Notebook: nanobody mutations against a cupin-domain protein

What stands out at this site is a phenylalanine in a loop of the target, followed directly by a proline. Two leucine-rich strands' worth of greasy surface lie near it, along with two tryptophans, and acidic residues sit around the edge. The target is the (S)-ureidoglycine aminohydrolase cupin domain-containing protein from a Planctomycetaceae bacterium, and the binder is a nanobody of 120 residues. Nothing here was tested at the bench: the structures, like every effect on binding, are a model's predictions.

Target sequence: MSSVTMIHAYQYDLTDFPISPDLIIEGSPKSRIWIHAQSADKKVTHGVWDCTAGRFSWEYEWDEFAVTLEGGVTITPDDGEPITTSPGSFVYFPMGLKVIWQIDEYVKKSFTLRTPQPLEL
Starting nanobody: QVQLQESGGGLVQAGGSLRLSCAASGSTSAVFTMGWYRQAPGKQRELVAAISINGDTKYANSVKGRFTISRDNAANTVYLQMNSLKPEDTAVYYCNVKVLLQQFTIEHYWGQGTQVTVSS

This is the structural model for those sequences.
């Protein structure tokens, strides 16, 4: 039986989470991830992610809810106005969204994502 | 690219023990899950045990209580301690590594397999 579990956002060294080179537009952004927990059906996954400076494209194949913990990013959707995040920003990315990420220095966020099928890690 | 080096297989009598190991080398910084699968003649390959970088483990029901998986993250090495071996454990055992990539794409890498034979 499952119980409550907890991490702190800075407690662990995050694991490399390579960005495909064909998505990188400028710089050498390096992202990292720590997956804390999944729902029992594995359709909801949450954890912590960070990334260094760069510019890359991204397409959401899931719904994602994120809270910025450190730094920030300018996110430009294909068909909308850019937004810029800062610590405390709550952001929702609906499935199917295509964006450009512009990170000037660094960003760290919590994420919770929902996939249509179980995400088998 | 991840390369896998397996060791520890062989012939053992029923009730005996073996310890398999598998060292991963190459581009290992994104390795998330390491584990062992097995395939007996005429059967499909099945999961035996897996362990994530977080230490979470999963075991096939047929090996629970007898097999223990562990990993050394610094050495990028996974171990399978197999105790109380039975003839039905006879199979080729394959090391498997999952690398987690952007878009949550999972790349699988497989060892060449090591034979475990349990005689009665």

Residues are numbered sequentially along each chain, not by an antibody scheme. In the starting design, the first loop (CDR1) placed S29 and A30 by target D16 and F32 against target I35 and L121. In the second loop (CDR2), N54 lay on target W34. The third loop (CDR3) did most of the work, with F104 reaching target F17, I33, W62, F111, L113 and L119. Each candidate below was built on the best design so far, which at first was this one.

Candidate 1 carried A30F, F32L and F104L. A30 had rested on target D16 and P18, F32 on target I35 and L121, and F104 on the broad greasy patch around target F17 and W62. The triple mutation was, by prediction, a large loss for binding. The model gave no trustworthy pose, so there were no new contacts to read. Two aromatic rings had become smaller leucines, which may have cost greasy surface, but A30F cannot be separated from them. The starting design stayed the best.

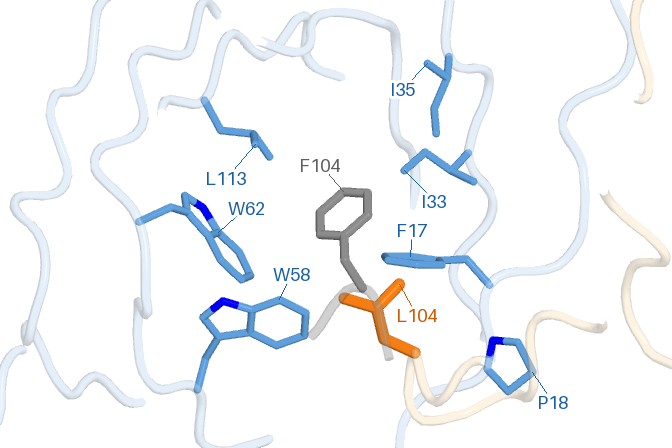
F104L in candidate 1, laid onto the earlier design's pose, with the old side chain gray, the new one orange and target residues including F17, I33, W62 and L113 blue. Only one of the repeated predictions is pictured each time, with dashes for its possible hydrogen bonds; a bond that most other predictions lack is treated as absent in the text.

Candidate 2 paired I53S in CDR2 with Q103W in CDR3. I53 had only grazed target T15, while Q103 hydrogen-bonded to the backbone of target E59 and lay against target W62. The I53S, Q103W variant was predicted to bind the target less avidly than the best design so far. Its placement was too uncertain to interpret. Serine is smaller and more polar than isoleucine, a possible cost, though Q103W may have mattered as much. Neither mutation was kept.

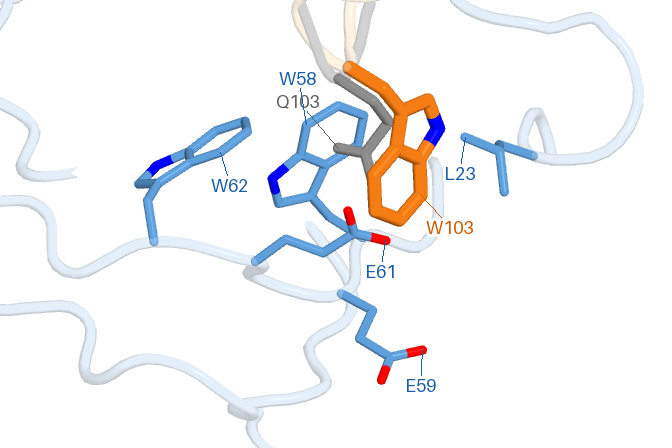
Q103W in candidate 2, with target W58, E59, E61 and W62.

Candidate 3 combined T33E, at a CDR1 position that just brushed target L121, with Q102V. Q102 had been busy: its backbone paired with that of target P18, its side chain hydrogen-bonded to the backbone of target S20, and it lay against target I19, L23 and W58. Predicted binding verdict, T33E and Q102V in the binder: worsened, by a large margin. No reliable pose came back. A charge had arrived near a greasy leucine and a polar side chain had been lost, and either could plausibly have hurt. The best design was unchanged.

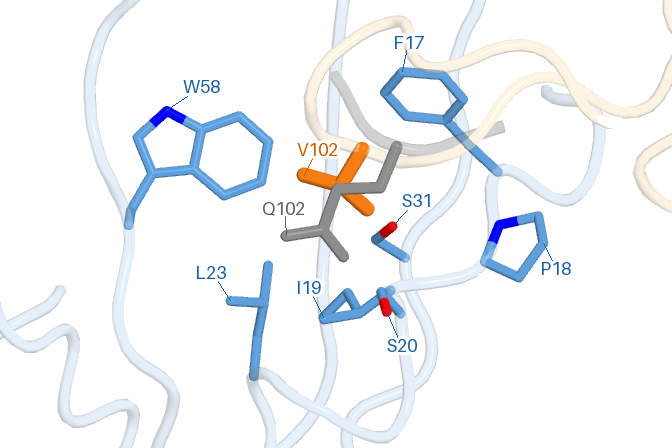
Q102V in candidate 3, with target P18, I19, S20, L23 and W58.

Candidate 4 made four mutations: A30V, F32Y, L100F and Q102L. A30 had touched target D16 and P18, F32 target I35 and L121, and L100 target F17 and L121; Q102 held the contacts just described. Per the model, this set probably lowered affinity for the target. The interface could not be placed with confidence. Q102L again swapped a polar side chain for a greasy one, a possible factor, but four changes at once leave the cause open. None was carried forward.

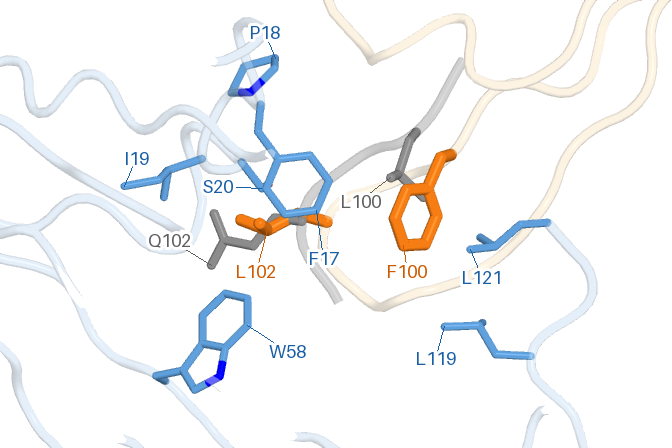
Q102L and L100F in candidate 4, with target F17, P18, I19, S20, W58, L119 and L121.

Candidate 5 held S29Q, L100Y, Q103W and F104D. S29 had hydrogen-bonded to target D16, L100 had covered target F17 and L121, Q103 had met target E59 and W62, and F104 had filled its greasy patch. What the four mutations produced, where the target was concerned, was predicted to be unaltered binding. The pose, however, was a different one. Q29 now lay on target L23 and W58 and hydrogen-bonded to the backbone of target E59, and Y100 sat among target E61, T115, P116 and L119. W103 and D104 held no lasting contact. With the binder repositioned, this result says little about these side chains in the original pose. The best design stayed in place.

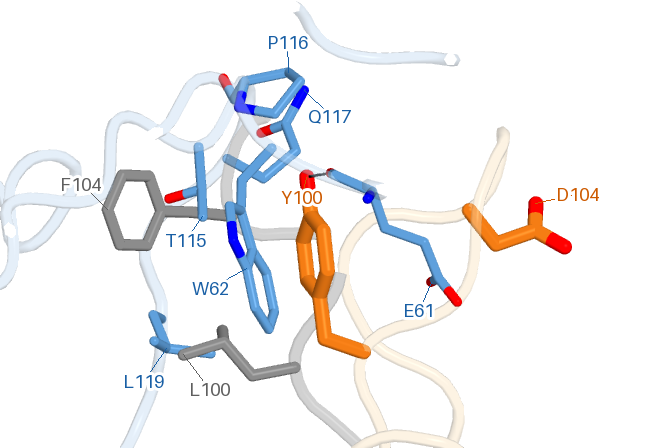
L100Y and F104D in candidate 5, the old binder laid onto the new pose, with target E61, W62, T115, P116 and L119.

Candidate 6 brought F32N, L100S, L101Y and F104D. Three of the old residues, F32, L100 and F104, had covered greasy target residues, and L101 had leaned on target P18. The combination was, by prediction, a large loss for binding. The model could not settle on a pose. Three greasy side chains had become polar or charged, which suits a greasy surface poorly and probably contributed. The best design was not replaced.

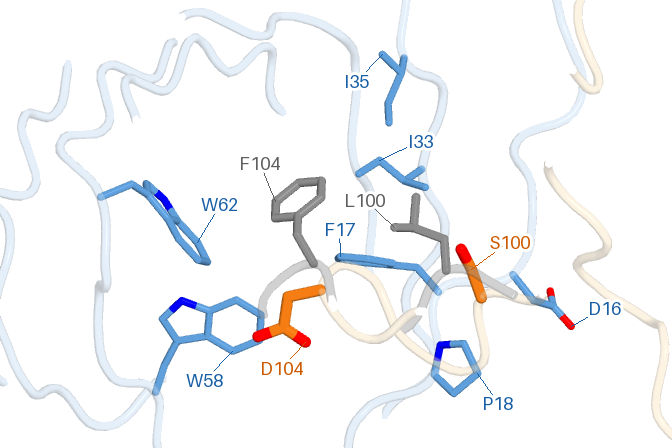
F104D and L100S in candidate 6, laid onto the earlier design's pose, with target F17, P18, I33, I35, W58 and W62.

Candidate 7 made S29N, F32V, L101Y and F104V. S29 had bonded to target D16, F32 had met target I35 and L121, L101 had touched target P18, and F104 had spanned target F17 to L119. This variant was predicted to bind the target less avidly than the best design so far. Its contacts could not be resolved. Valine is greasy but much smaller than phenylalanine, so lost coverage at 32 and 104 is a fair guess, not a proven cause. All four mutations were dropped.

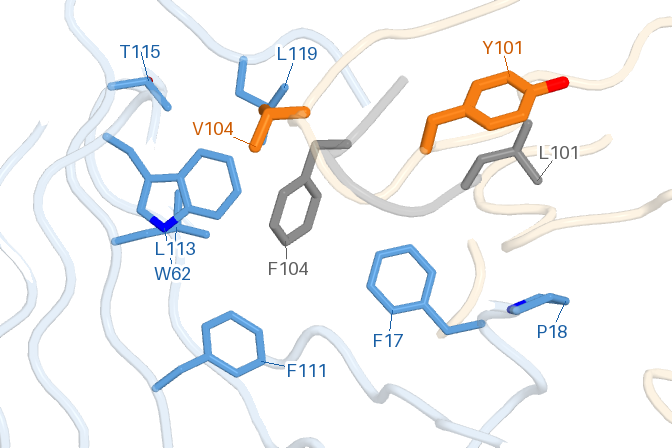
F104V and L101Y in candidate 7, with target F17, P18, W62, L113 and L119.

Candidate 8 joined S29E to Q102I. S29 had hydrogen-bonded to target D16, and Q102 had bridged target P18 and S20 while resting on target W58. Predicted binding verdict, S29E and Q102I in the binder: worsened. The modelled pose was not dependable. Glutamate would bring a negative charge towards the negative target D16, a likely source of repulsion, although Q102I changed too. The best design stood.

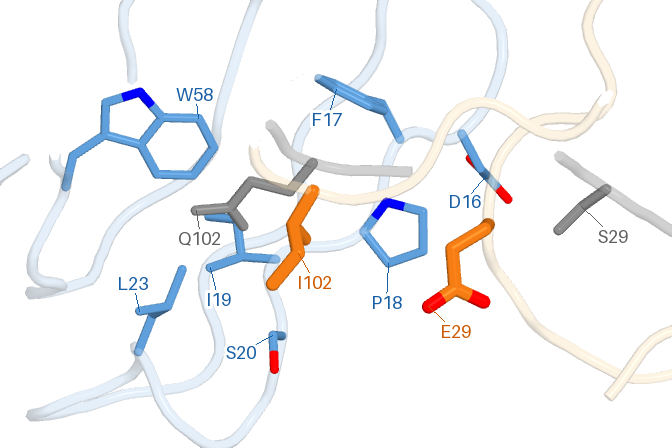
Q102I and S29E in candidate 8, with target D16, P18, I19, S20 and W58.

Candidate 9 carried A30W, N54Y, Q103F and F104L. A30 had touched target D16 and P18; N54 had lain on target W34 and hydrogen-bonded to the backbone of target I35; Q103 had met target E59 and W62; F104 had covered the greasy patch. Per the model, the set probably lowered affinity for the target, and by a lot. No usable pose emerged. F104L again gave up an aromatic ring amid greasy target residues, one possible reason among four mutations. Nothing was kept.

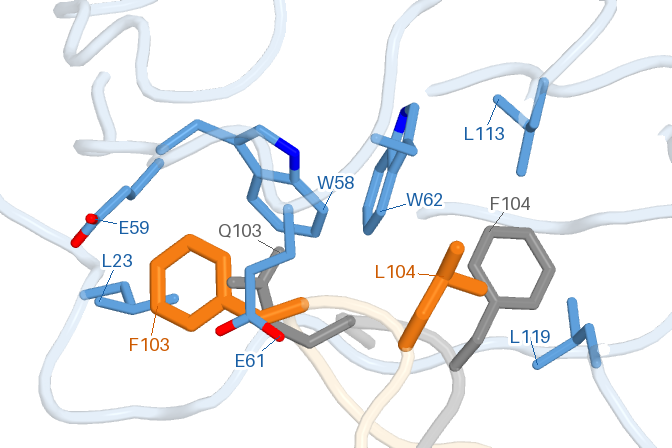
F104L and Q103F in candidate 9, with target W58, E59, E61, W62 and L113.

Candidate 10 was A30F with Q102Y. A30 had rested on target D16 and P18, and Q102 on target I19, L23 and W58, with its hydrogen bonds to target P18 and S20. What the pair produced, where the target was concerned, was predicted to be much weaker binding. The placement was again unreliable. Both mutations put a bulky ring where a smaller side chain had been, so crowding is possible, but the two were not tested apart. The best design held.

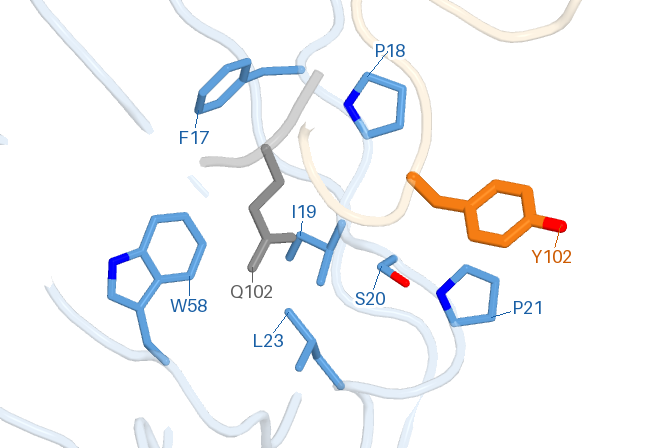
Q102Y in candidate 10, laid onto the earlier design's pose, with target P18, I19, S20, L23 and W58.

Candidate 11 combined S29N, I53S and L100I. S29 had bonded to target D16, I53 had skimmed target T15, and L100 had covered target F17 and L121. Together they were, by prediction, a loss for binding. The model offered no pose worth reading, and the contacts do not show which mutation mattered. The best design remained as it was.

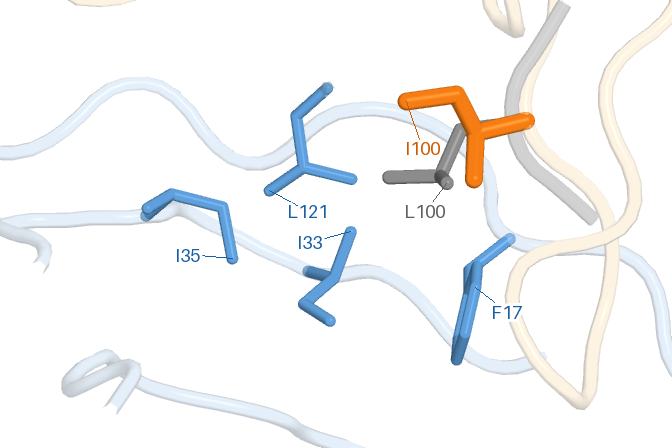
L100I in candidate 11, with target F17, I33, I35 and L121.

Candidate 12 had N54W, K98N, L101F and F104V. N54 had met target W34 and I35, K98 had hydrogen-bonded to the backbone of target L121, L101 had touched target P18, and F104 had filled the greasy patch. The variant was predicted to bind the target far less avidly than the best design so far. Its pose was not credible. Asparagine is shorter than lysine and may not have reached target L121, but F104V also removed bulk. None of the four went forward.

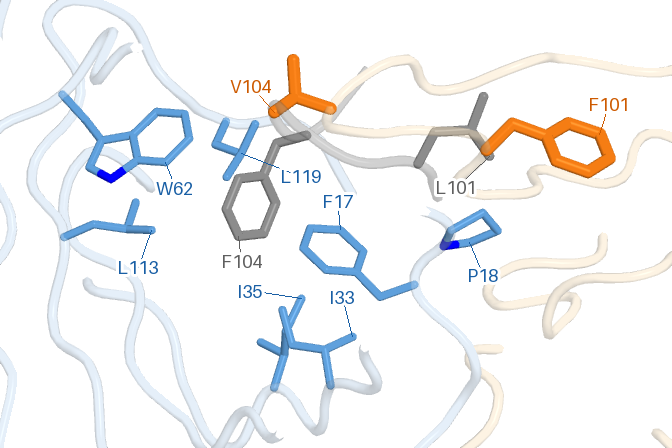
F104V and L101F in candidate 12, laid onto the earlier design's pose, with target F17, P18, W62, L113 and L119.

Candidate 13 was Q103S with I106V. Q103 had hydrogen-bonded to the backbone of target E59 and lain on target W62; I106 had only skimmed target E120. Predicted binding verdict, Q103S and I106V in the binder: improved. S103 now just grazed target W62, while V106 rested on target L119, a greasy match that may have helped. Elsewhere F32 gained target I33, I53 gained target T15 and L100 gained target L119, while S29 lost its bond to target D16. Both mutations were kept, making this the best design so far.

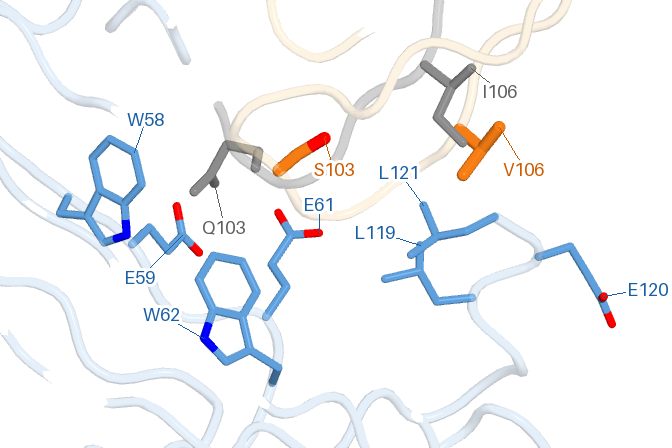
Q103S and I106V in candidate 13, with target E59, W62, L119 and E120.

Candidate 14 added A30L, N54Y and Q102S. In the new best design, A30 lay on target F17 with a backbone-to-backbone hydrogen bond to target D16, N54 only skimmed target W34 and I35, and Q102 touched target I19, S20 and W58 and hydrogen-bonded to the backbone of target S20. Per the model, the trio probably boosted affinity for the target. L30 rested on target F17, S102 kept only target W58, and Y54 covered target W34 and I35 while hydrogen-bonding to the backbone of target I35. Tyrosine offers both an aromatic ring and a polar group, which may explain part of the gain. All three mutations were carried forward.

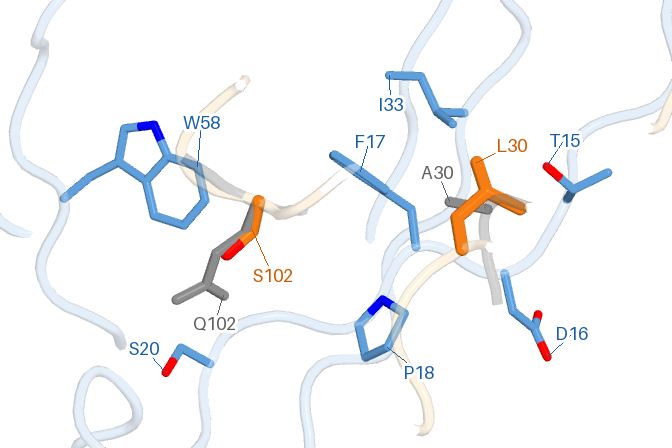
Q102S and A30L in candidate 14, with target D16, F17, P18, S20 and W58.

Candidate 15 introduced T28D, S29G, K98R and L101Y. T28 and S29 had skimmed target P18, L101 had skimmed target F17, and K98 had lain on target L121 and hydrogen-bonded to its backbone. What the four produced, where the target was concerned, was predicted to be tighter binding. Yet the contacts hardly moved: R98 repeated those of K98, and the other three still only skimmed the same target residues. The contacts therefore do not explain the gain. All four mutations joined the best design.

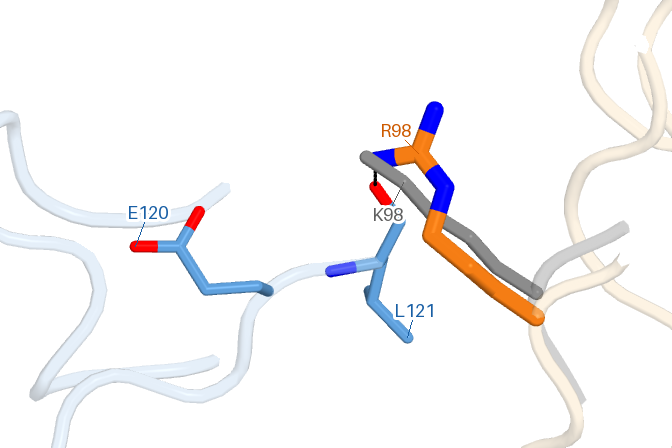
K98R in candidate 15, with target E120 and L121.

Candidate 16 tried G29T, L30K and S103R. G29 had skimmed target P18, L30 had rested on target T15 and F17, and S103 had grazed target W62. The set was, by prediction, a large loss for binding. R103 did form a salt bridge with target E61 and lay on target W58, but the pose shifted, K30 merely grazed target T15, and L100 and V106 lost target L119. Trading greasy leucine for charged lysine beside target F17 may have contributed. The best design was left alone.

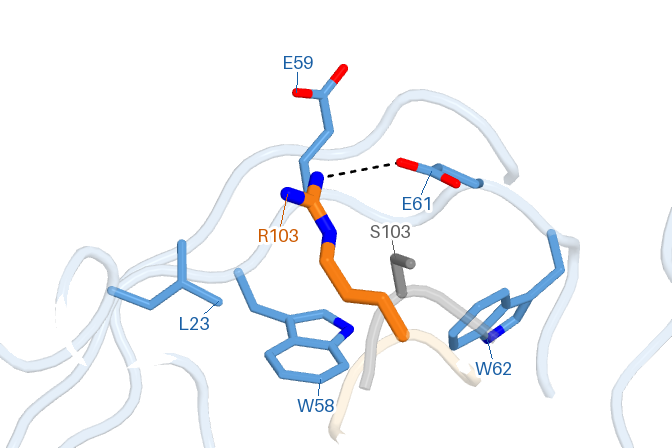
S103R in candidate 16, with target W58, E59, E61 and W62.

Candidate 17 paired S102L with F104L. S102 had touched target F17 and W58, and F104 target F17, I33, W62 and L113. This variant was predicted to bind the target less avidly than the best design so far. L102 added target I19, but L104 gave up target F17 and I33, picking up only target T115. The smaller, non-aromatic side chain at 104 is a plausible reason, though S102L was not tested alone. Neither was kept.

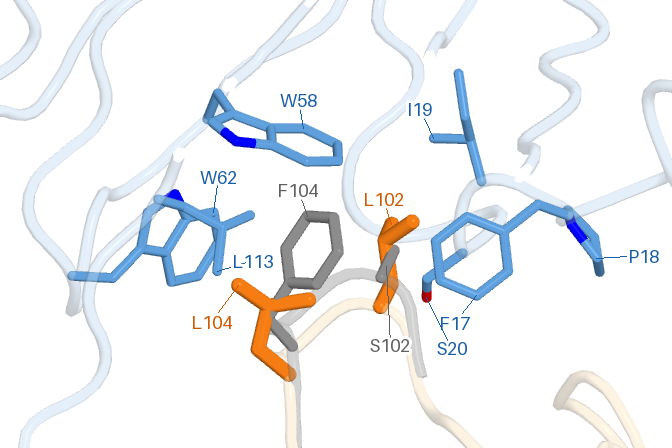
S102L and F104L in candidate 17, with target F17, I19, W58, W62 and L113.

The best design overall was therefore candidate 15, predicted to bind far better than the starting nanobody, with a confidently modelled interface.

Final nanobody: QVQLQESGGGLVQAGGSLRLSCAASGSDGLVFTMGWYRQAPGKQRELVAAISIYGDTKYANSVKGRFTISRDNAANTVYLQMNSLKPEDTAVYYCNVRVLYSSFTVEHYWGQGTQVTVSS

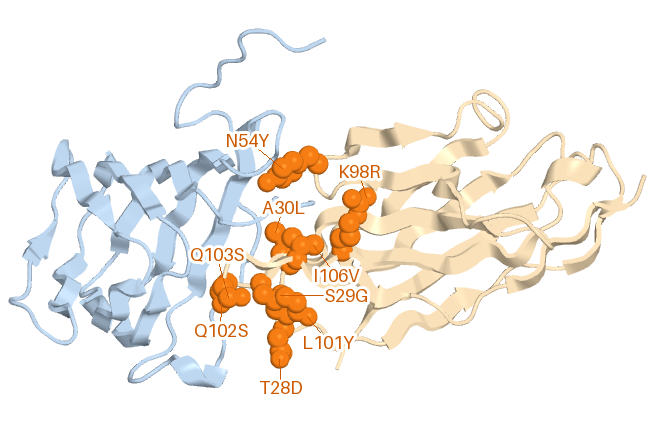
The whole final complex, target pale blue and binder pale orange, with the side chains that differ from the start as orange spheres.

What the predictions favor is a greasy, partly aromatic CDR3 against target F17, I33, W62, L113, L119 and L121. Binder F104 is its broadest contact: leucine, valine and aspartate there never came with a predicted gain, though always alongside other mutations. F32 and L100 also look best left greasy and unchanged, with the same caveat. Around them, the favored choices are leucine at 30, isoleucine at 53, tyrosine at 54 against target W34 and I35, a long basic side chain at 98 reaching the backbone of target L121, and valine at 106. Position 102 seems to prefer something polar and small: serine came with a gain, while valine, leucine, isoleucine and tyrosine all came with losses. At 103, serine did better than arginine or a large aromatic ring, so even a new salt bridge to target E61 is no guarantee. The things to avoid are polar or charged side chains facing the greasy patch, and probably a negative charge at 29 near target D16. Tyrosine at 101 appeared in both better and worse candidates, so it settles little. Since the mutations were always tested in groups, each of these preferences is a lead to test singly.